# Single-residue changes in a nanobody designed against UPF0122 protein C7381_104121

The target was UPF0122 protein C7381_104121 from Tissierellia; the sequence used may represent one domain of it. The binding site lay across several helices and adjoining loops, where hydrophobic and charged side chains were mixed. All structures and binding effects reported here were predicted by computation, not measured.

Target sequence: MIEYFELGRLYDFYKELLTDRQREALDLYYNDDLTMIEIAEELGISKQAVSTNIKNGVSNLEKFEENLKLARNYYIIESAKDKLENLYNNSVKKKDLPTDVEEEIFAILSMLDEI

Starting nanobody: EVQLLESGGGLVQAGDSLRLSCAASGRTLSINIMGWFRQAPGKEREFVAAINLSGGSTYYADSVKGRFTISRDNAKNTVYLQMNSLKPEDTAIYYCAAGYFTRSSRAGLPDVYLYWGQGTQVTVSS

Here is the predicted structure of the unmutated complex.
Amino acid sequence: MIEYFELGRLYDFYKELLTDRQREALDLYYNDDLTMIEIAEELGISKQAVSTNIKNGVSNLEKFEENLKLARNYYIIESAKDKLENLYNNSVKKKDLPTDVEEEIFAILSMLDEI
Amino acid sequence: EVQLLESGGGLVQAGDSLRLSCAASGRTLSINIMGWFRQAPGKEREFVAAINLSGGSTYYADSVKGRFTISRDNAKNTVYLQMNSLKPEDTAIYYCAAGYFTRSSRAGLPDVYLYWGQGTQVTVSS
């Protein structure tokens, strides 16, 4: 199974850690949907160099996530925010929790929005 | 790195069927399409069929429509090419390829495919 959506997230997190050539080639191939010949013309390099930069860029994005886990941690934080938002909204509607607990949940949600 | 492993080629008679397989392994998050190209002696490599790995949309060269079917097994990262009513003109080395694109008109362009298999020979005798 192939999950190319994850590549776009990795690129957004790590593109500044790629070499300029890798970033350029990846952006044109994955975001602008260009063929390797079109990218070669745009960048003034060979088609083989385009292919190499794309492959190395993808490999680097995967290594960055393996070591840094920014995308994984972002997903976990967003999931936690969603659960807290649900608790807060249900508590306001049903008055299931004391006011000081509701206020603390809201404060935590505000902190997580800073991330 | 994505690796593509083809299998299923061979020698058959005209009118026979043959099923090719291509298993993708490695770091597959970089691809959203897999397909088949073929190259007969003295000819340029030509598009045969492709399948989008997310939605399952399929694309075929006119020369094989109605005779060939591309399908996938997402549990195993494998695509298949079922080739029916084979003709001597189908004789070629068949290459599995994998890449990424969002526009369906790109499926037949070799230069959107980053990864290629080693090829498997299909020979159709009269």
């Amino acid at each position: 199974m192939i999950e190319y959506f994850e590549l776009g997230r990795l690129y957004d997190f790590y593109k500044e850690l790629l070499t300029d050539r890798q970033r350029e080639a990846l952006d044109l191939y994955y975001n602008d949907d260009l063929t390797m010949i079109e990218i070669a013309e745009e960048l003034g390099i060979s088609k083989q160099a385009v292919s190499t930069n794309i492959k190395n860029g993808v490999s680097n994005l995967e290594k960055f996530e393996e070591n840094l886990k920014l995308a994984r941690n972002y997903y976990i934080i967003e999931s936690a925010k969603d659960k807290l938002e649900n608790l807060y909204n249900n508590s306001v509607k049903k008055k299931d929790l004391p006011t000081d607990v509701e206020e603390e949940i809201f404060a935590i949600l505000s902190m997580l929005d800073e991330i | 790195e994505v690796q593509l492993l083809e299998s299923g080629g061979g020698l058959v008679q005209a009118g026979d069927s043959l099923r090719l397989s291509c298993a993708a392994s490695g770091r597959t998050l970089s691809i959203n399409i897999m397909g088949w190209f073929r190259q007969a002696p003295g000819k340029e490599r030509e598009f045969v069929a492709a399948i989008n790995l997310s939605g399952g949309s399929t694309y075929y060269a006119d020369s094989v429509k109605g005779r060939f079917t591309i399908s996938r097994d997402n549990a195993k990262n494998t695509v298949y090419l079922q080739m029916n009513s084979l003709k001597p003109e189908d004789t070629a080395i068949y290459y599995c390829a994998a890449g990424y694109f969002t526009r369906s008109s790109r499926a037949g362009l070799p230069d959107v495919y980053l990864y290629w298999g080693q090829g498997t020979q299909v020979t159709v005798s009269s």

Residues are numbered sequentially along each chain, without an antibody numbering scheme. In the starting model, the nanobody's CDR1 loop met target Leu7, Tyr30, Val58 and Glu62. CDR3 made the remaining contacts, which included target Tyr29, the stretch from Asp33 to Glu38, Lys47, Ile54 and Lys55.

Each candidate carried one change to the nanobody and was compared with the parent sequence, meaning the best design up to that point.

## Ser30Asn

Ser30Asn, in CDR1, left predicted binding about the same and was not kept. Serine had packed against target Val58 and formed a backbone hydrogen bond with target Tyr30. Asparagine preserved both and added a further hydrogen bond to that tyrosine. This extra polar contact apparently offered little net gain, as is common when water can supply the same bond.

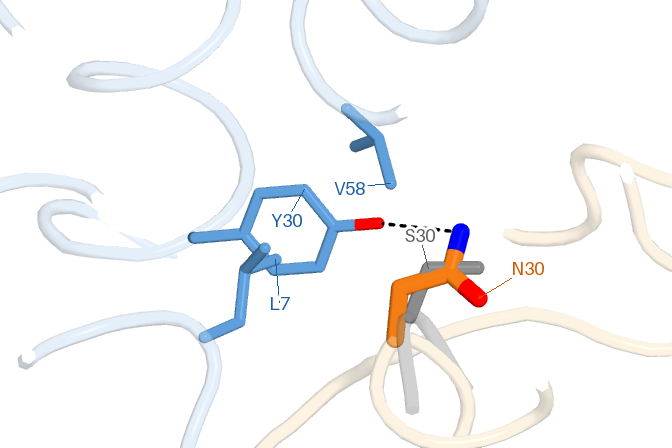
Ser30Asn near target Leu7, Tyr30 and Val58, with the old side chain in gray, the new one in orange and target residues in blue. Throughout, dashed lines are the polar contacts of just the one model drawn; the text goes by what most predictions agree on, which may be fewer bonds.

## Met34Val

The calculation was indifferent to Met34Val, and methionine was retained. Neither side chain at this CDR1 position made steady contact with the target. Elsewhere, nanobody Leu114 lost its packing against target Met36, without evident cost.

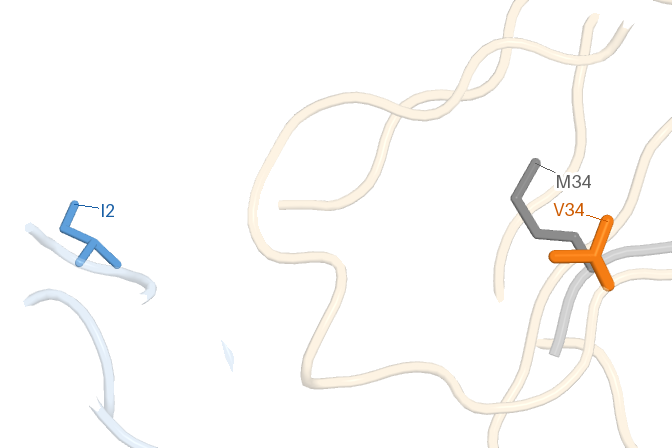
Met34Val, shown with target Ile2.

## Tyr115Ala

Tyr115Ala, in CDR3, was predicted to bind worse and was discarded. The tyrosine had rested against target Lys55, whose long aliphatic chain is a good partner for an aromatic ring. With alanine, no reliable binding orientation was found. The ring probably helped to seat this end of the loop.

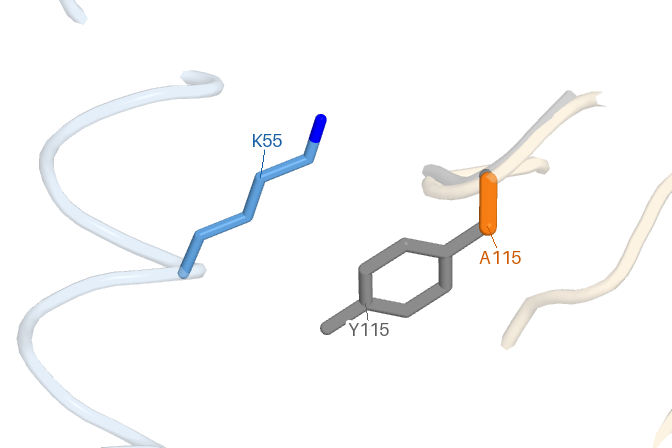
Tyr115Ala beside target Lys55.

## Arg103Asn

Arg103Asn was strongly favored by the calculation and became the parent sequence. In CDR3, arginine had formed a salt bridge and backbone-mediated hydrogen bonds with target Asp33. Asparagine gave up the charge pairing but hydrogen-bonded to the same aspartate and packed against it.

The surrounding interface also shifted. Nanobody Ser30 exchanged its hydrogen bond with target Tyr30 for bonds with target Glu62. Nanobody Tyr100 left target Tyr30 and gained contact with Leu7, while nanobody Thr102 lost its backbone bond to target Asp33. The shorter side chain may have let both loops settle into a better position, outweighing the lost salt bridge.

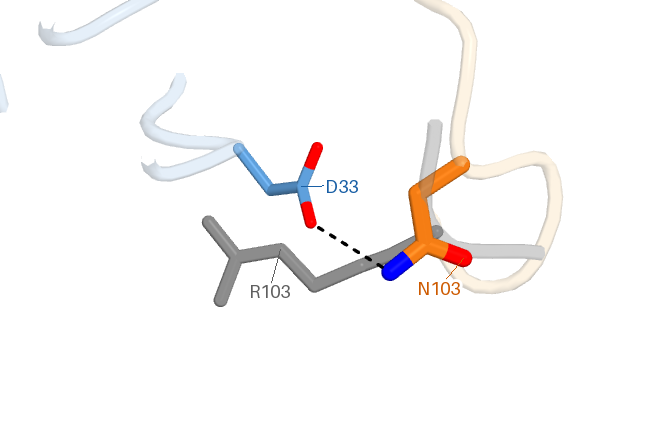
Arg103Asn at target Asp33, with the old binder superimposed on the new pose.

## Tyr113Trp

Tyr113Trp was computed to be roughly neutral and was not adopted. Both aromatic residues at this CDR3 position only grazed target Met36, so the larger ring found no additional surface to cover. Nanobody Phe101 lost contact with target Asp33, with no apparent penalty.

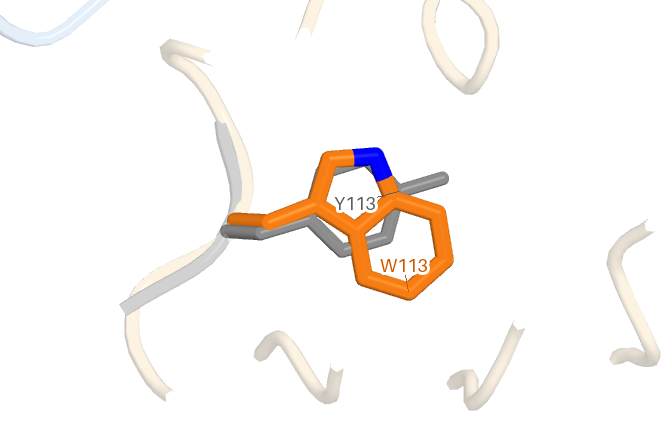
Tyr113Trp, with no target residue near enough to be drawn.

## Tyr100Arg

Tyr100Arg was far inferior by the score and was rejected. This CDR3 tyrosine had packed among target Leu7, Tyr29, Ile54 and Val58, with a backbone hydrogen bond to Tyr29. The arginine candidate could not be placed on the target with confidence. A flexible, charged side chain was probably a poor substitute for a flat ring in this largely nonpolar patch.

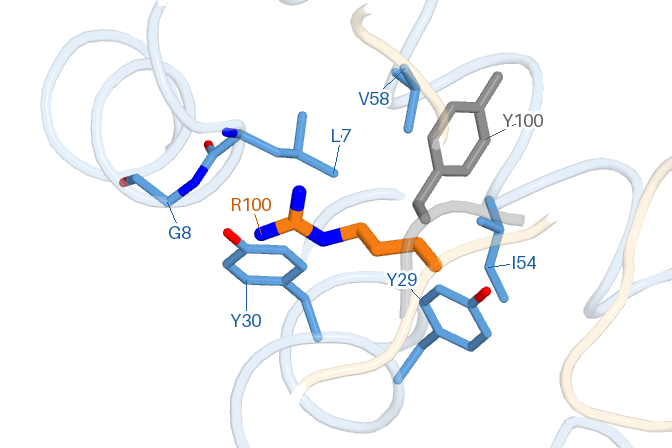
Tyr100Arg laid onto the earlier design's pose, among target Leu7, Gly8, Tyr29, Tyr30, Ile54 and Val58.

## Ser30Leu

Ser30Leu was predicted to bind better and was carried forward alongside Asn103. In the parent sequence, this CDR1 serine had hydrogen-bonded to target Glu62. Leucine replaced those bonds with packing against target Phe5, Glu6, Leu7, Leu10, Val58 and Glu62, although nanobody Tyr100 lost contact with target Ile54. The position evidently faced a hydrophobic pocket, which leucine could fill in a way that serine, and the asparagine tried earlier, had not.

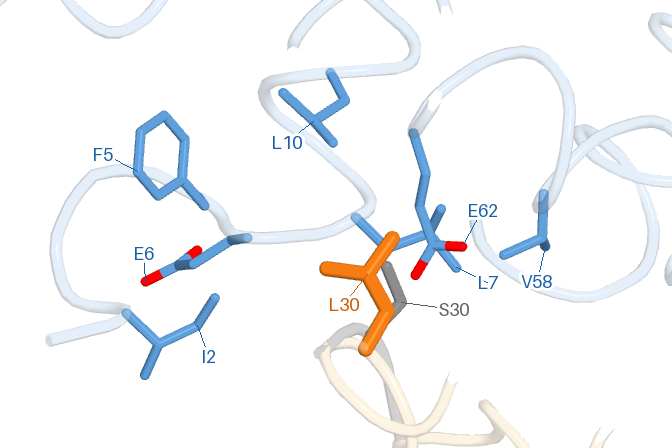
Ser30Leu amid target Ile2, Phe5, Glu6, Leu7, Leu10, Val58 and Glu62.

## Leu29Phe

Leu29Phe made no appreciable difference to the score, so leucine stayed. The original CDR1 residue had lightly touched target Ile2 and Glu62, and phenylalanine only brushed Glu62. Nanobody Phe101 also lost contact with target Leu34. Position 29 seemed to lie at the rim of the site, where added hydrophobic bulk had little to pack against.

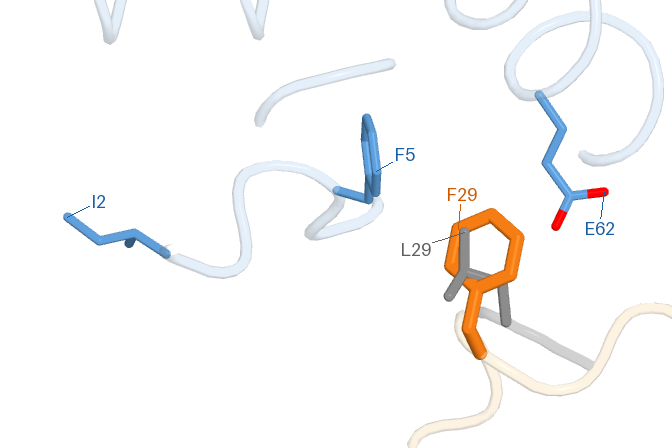
Leu29Phe near target Ile2, Phe5 and Glu62.

## Leu30Ala

The calculation strongly disfavored Leu30Ala, and Leu30 was retained. Leucine's broad packing against target Phe5, Glu6, Leu7, Leu10, Val58 and Glu62 shrank to marginal contact with the last two. Alanine could neither fill the pocket nor supply serine's side-chain hydrogen bonding. Nonpolar character alone therefore appeared insufficient without the length to reach the pocket walls.

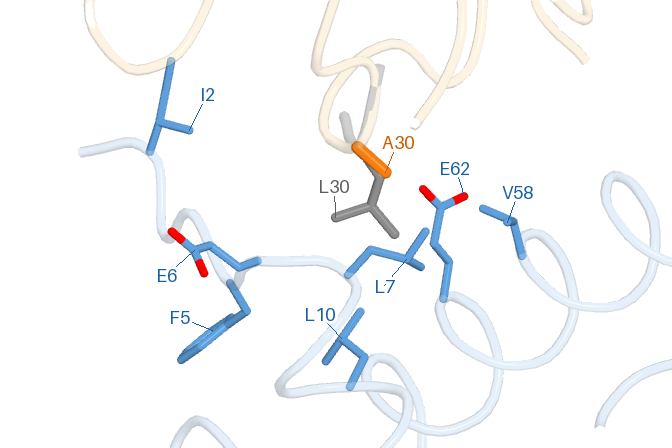
Leu30Ala, shown with target Ile2, Phe5, Glu6, Leu7, Leu10, Val58 and Glu62.

## Arg106Asn

Arg106Asn, in CDR3, was neither favored nor disfavored, and the parent sequence stood. Arginine had hydrogen-bonded to the backbone of target Asp33 and formed a salt bridge with target Glu38. Asparagine kept only the hydrogen bond, and nanobody Phe101 lost contact with target Leu34. The salt bridge thus seemed to contribute little, perhaps because solvent screened it.

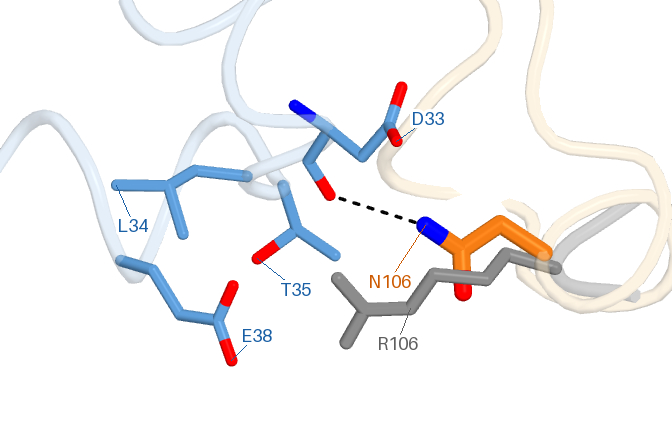
Arg106Asn beside target Asp33, Leu34, Thr35 and Glu38.

## Tyr115Arg

Tyr115Arg was computed to be highly unfavorable and was dropped. Where the CDR3 tyrosine had packed against target Lys55, arginine scarcely reached it. The disturbance spread: nanobody Arg27 lost its salt bridge with target Glu62, and Tyr100 lost its packing and backbone bond with target Tyr29. New contacts from nanobody Arg106 to target Asp33, and from Asp111 to target Met36, did not compensate. As with alanine, loss of the ring was a likely cause, and a positive charge beside lysine may have added repulsion.

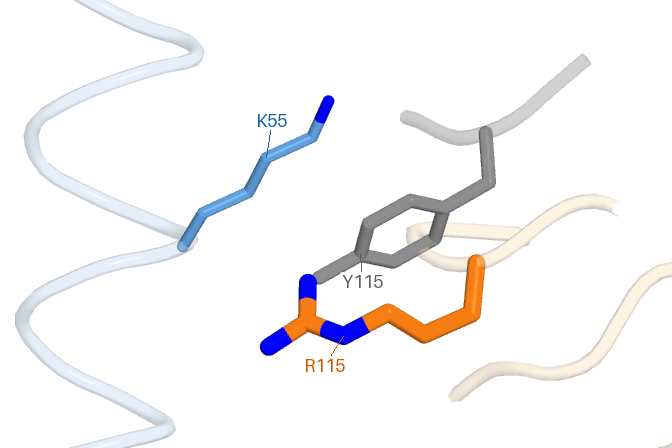
Tyr115Arg next to target Lys55.

## Ile33Thr

Ile33Thr was superior by the score and joined Leu30 and Asn103 in the parent sequence. Neither residue at this CDR1 position contacted the target steadily, and the only shift elsewhere was that nanobody Phe101 stopped packing against target Asp33 and Leu34. The contacts did not explain the gain. An indirect effect of the smaller, more polar side chain on loop conformation was possible but unproven.

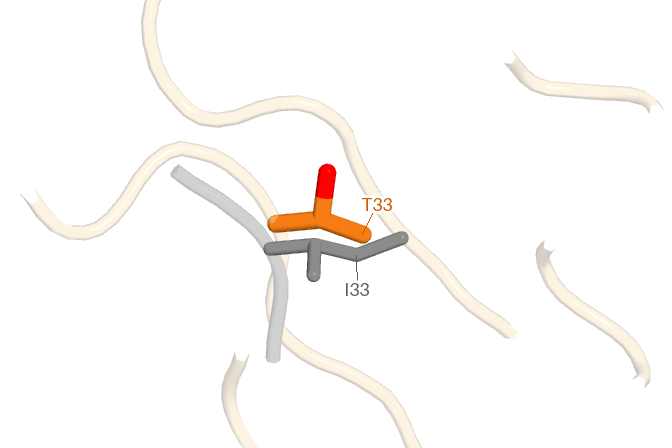
Ile33Thr, with no target residue close enough to be shown.

## Phe101Tyr

Phe101Tyr, in CDR3, was disfavored by the calculation and was not kept. Tyrosine preserved phenylalanine's packing and backbone hydrogen bond with target Tyr29. It also packed against target Asp33 and hydrogen-bonded to that residue's backbone. However, nanobody Tyr100 lost its packing on target Tyr29, and Leu109 lost contact with target Thr35. Accommodating the hydroxyl may have displaced the loop enough to cost more than the new bond returned.

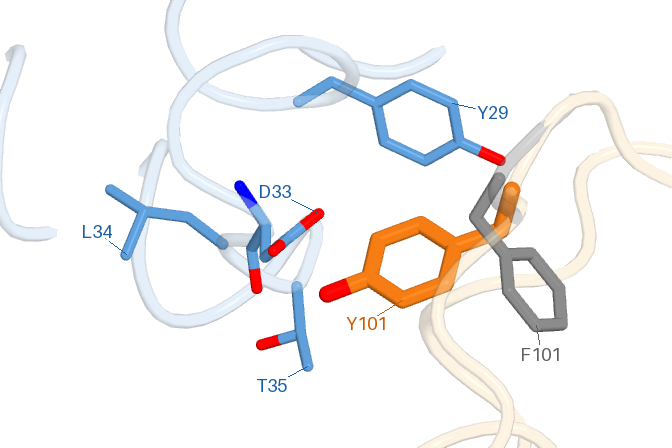
Phe101Tyr among target Tyr29, Asp33, Leu34 and Thr35.

## Arg27Lys

Predicted binding was essentially unchanged by Arg27Lys, and arginine remained. This CDR1 residue had packed against target Glu62 and formed salt bridges with both Glu62 and Glu66. Lysine kept the packing and the bridge to Glu66. Either basic side chain appeared to suit this acidic edge, although the need for a charge was not tested.

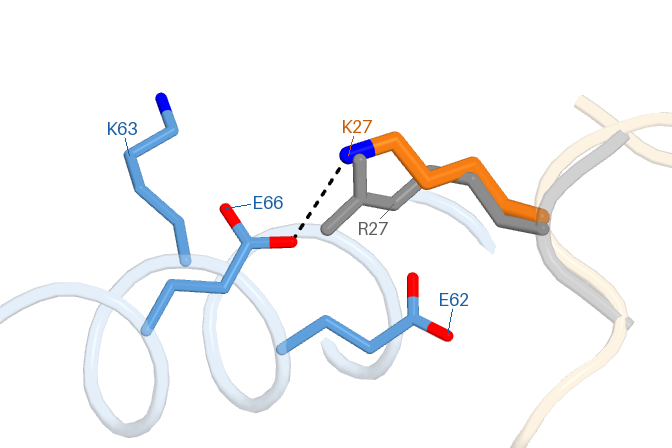
Arg27Lys facing target Glu62, Lys63 and Glu66.

## Ser54Gly

Ser54Gly, in CDR2, scored about level with the parent sequence and was not adopted. Serine had made only glancing contact with target Met1, and glycine made no steady contact. The result was consistent with this position lying outside the main interface.

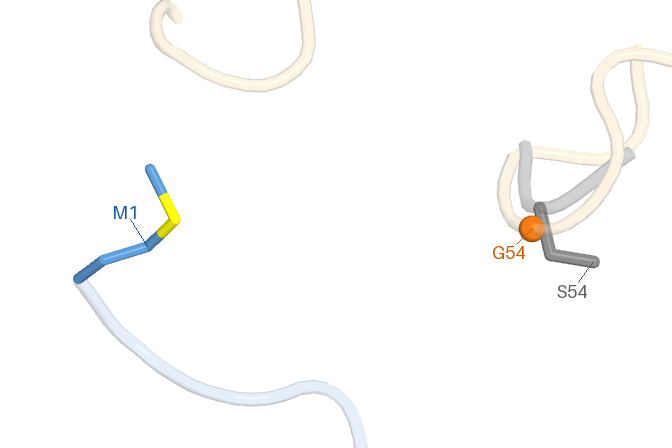
Ser54Gly near target Met1.

## Arg106Met

Arg106Met had no clear computed effect, and Arg106 was retained. Methionine lost both the salt bridge with target Glu38 and the hydrogen bond to the backbone of target Asp33, packing against Asp33 instead. Nanobody Asp111 gained contacts with target Thr35 and Met36, while Leu109 lost its contact with Thr35. Since charged, polar and nonpolar residues all fared similarly, this CDR3 position appeared permissive.

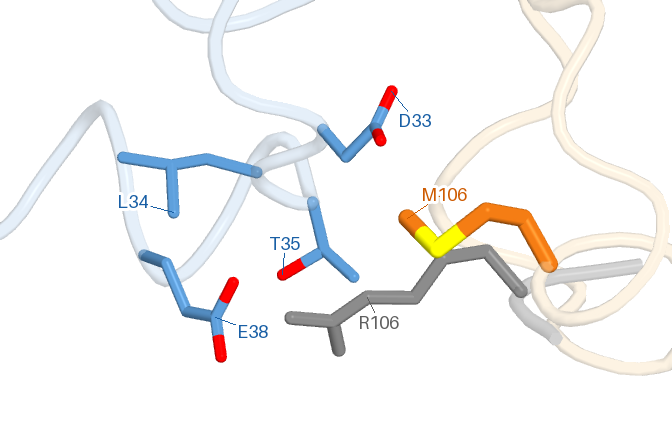
Arg106Met, shown with target Asp33, Leu34, Thr35 and Glu38.

## Asp111Met

Asp111Met was predicted to bind far worse and was rejected. The CDR3 aspartate had formed a salt bridge with target Lys47, packed against Ile37 and Lys47, and shared a backbone-to-backbone hydrogen bond with target Met36. Methionine yielded no dependable model of the complex. The short acidic side chain probably anchored this part of the loop, though this change could not separate the roles of charge and size.

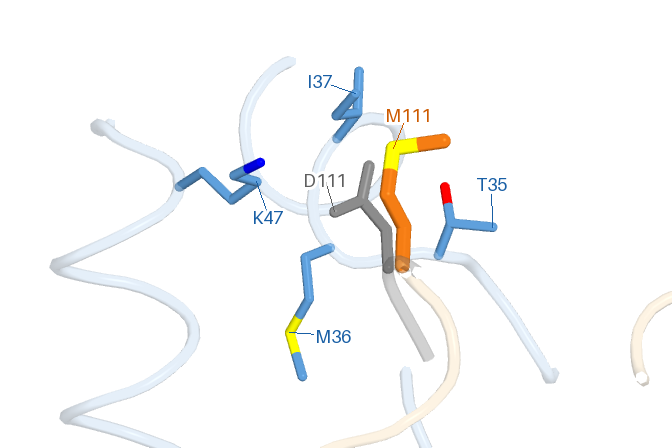
Asp111Met among target Thr35, Met36, Ile37 and Lys47.

## Tyr100Leu

Tyr100Leu was markedly inferior by the score, and tyrosine was kept. Leucine reproduced this CDR3 residue's packing against target Leu7, Tyr29 and Val58, as well as its backbone hydrogen bond with Tyr29. However, nanobody Phe101 lost both its packing and its backbone bond with target Tyr29, and nanobody Leu29 lost contact with target Phe5. Asp111 gained packing against target Thr35. Taken with the arginine result, this suggested that tyrosine's size and flat shape supported neighboring contacts in a way that hydrophobicity alone could not.

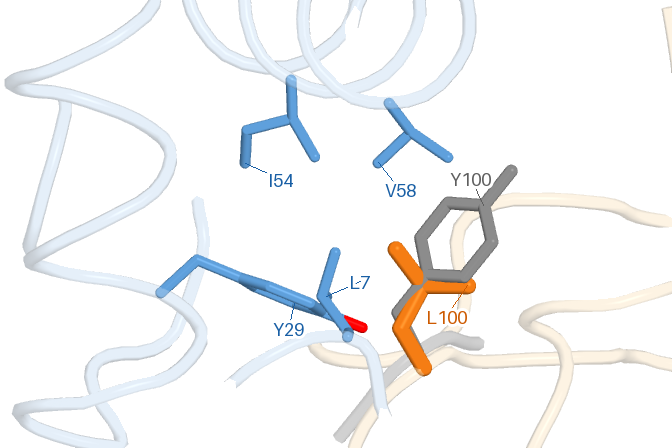
Tyr100Leu against target Leu7, Tyr29, Ile54 and Val58.

## The resulting design

The best design was Ser30Leu + Ile33Thr + Arg103Asn. It was predicted to bind far better than the starting nanobody, and its interface was modelled with confidence.

Final sequence: EVQLLESGGGLVQAGDSLRLSCAASGRTLLINTMGWFRQAPGKEREFVAAINLSGGSTYYADSVKGRFTISRDNAKNTVYLQMNSLKPEDTAIYYCAAGYFTNSSRAGLPDVYLYWGQGTQVTVSS

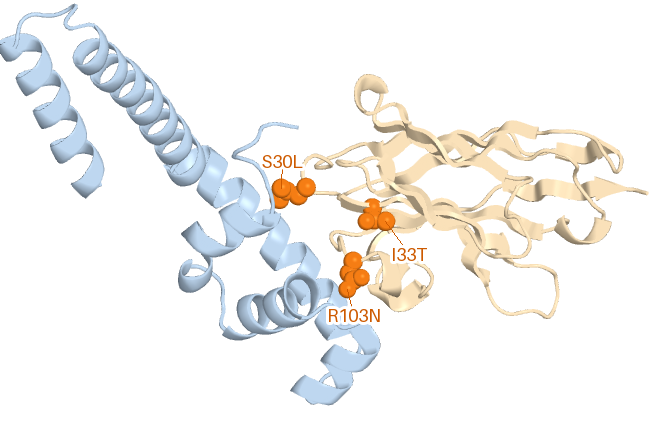
The whole final complex, with the target in pale blue, the nanobody in pale orange and the side chains that differ from the start as orange spheres.

## What the predictions favored at this site

The predictions favored close filling of the hydrophobic surface around target Leu7 and Val58. Nanobody position 30 called for a sizeable aliphatic residue, leucine, reaching toward target Phe5 and Leu10. Position 100 called for tyrosine against target Tyr29, supported by phenylalanine at 101.

Further along CDR3, the calculation preferred the short, neutral Asn103 at target Asp33, the acidic Asp111 at target Lys47, and the aromatic Tyr115 against target Lys55. Nanobody Val112 and Leu114 contributed packing and backbone hydrogen bonds throughout the comparison of starting and final models, but were never varied. Threonine was preferred to isoleucine at nanobody position 33, for reasons the contacts did not reveal. Positions 27, 29, 34, 54, 106 and 113 tolerated the changes tried.

The predictions argued against shrinking Leu30, replacing the rings of Tyr100 or Tyr115, exchanging Asp111 for a long nonpolar residue, or adding a hydroxyl to Phe101. Extra hydrogen bonds and salt bridges were not reliable gains in themselves, and were best avoided where they appeared to disturb the packing around them.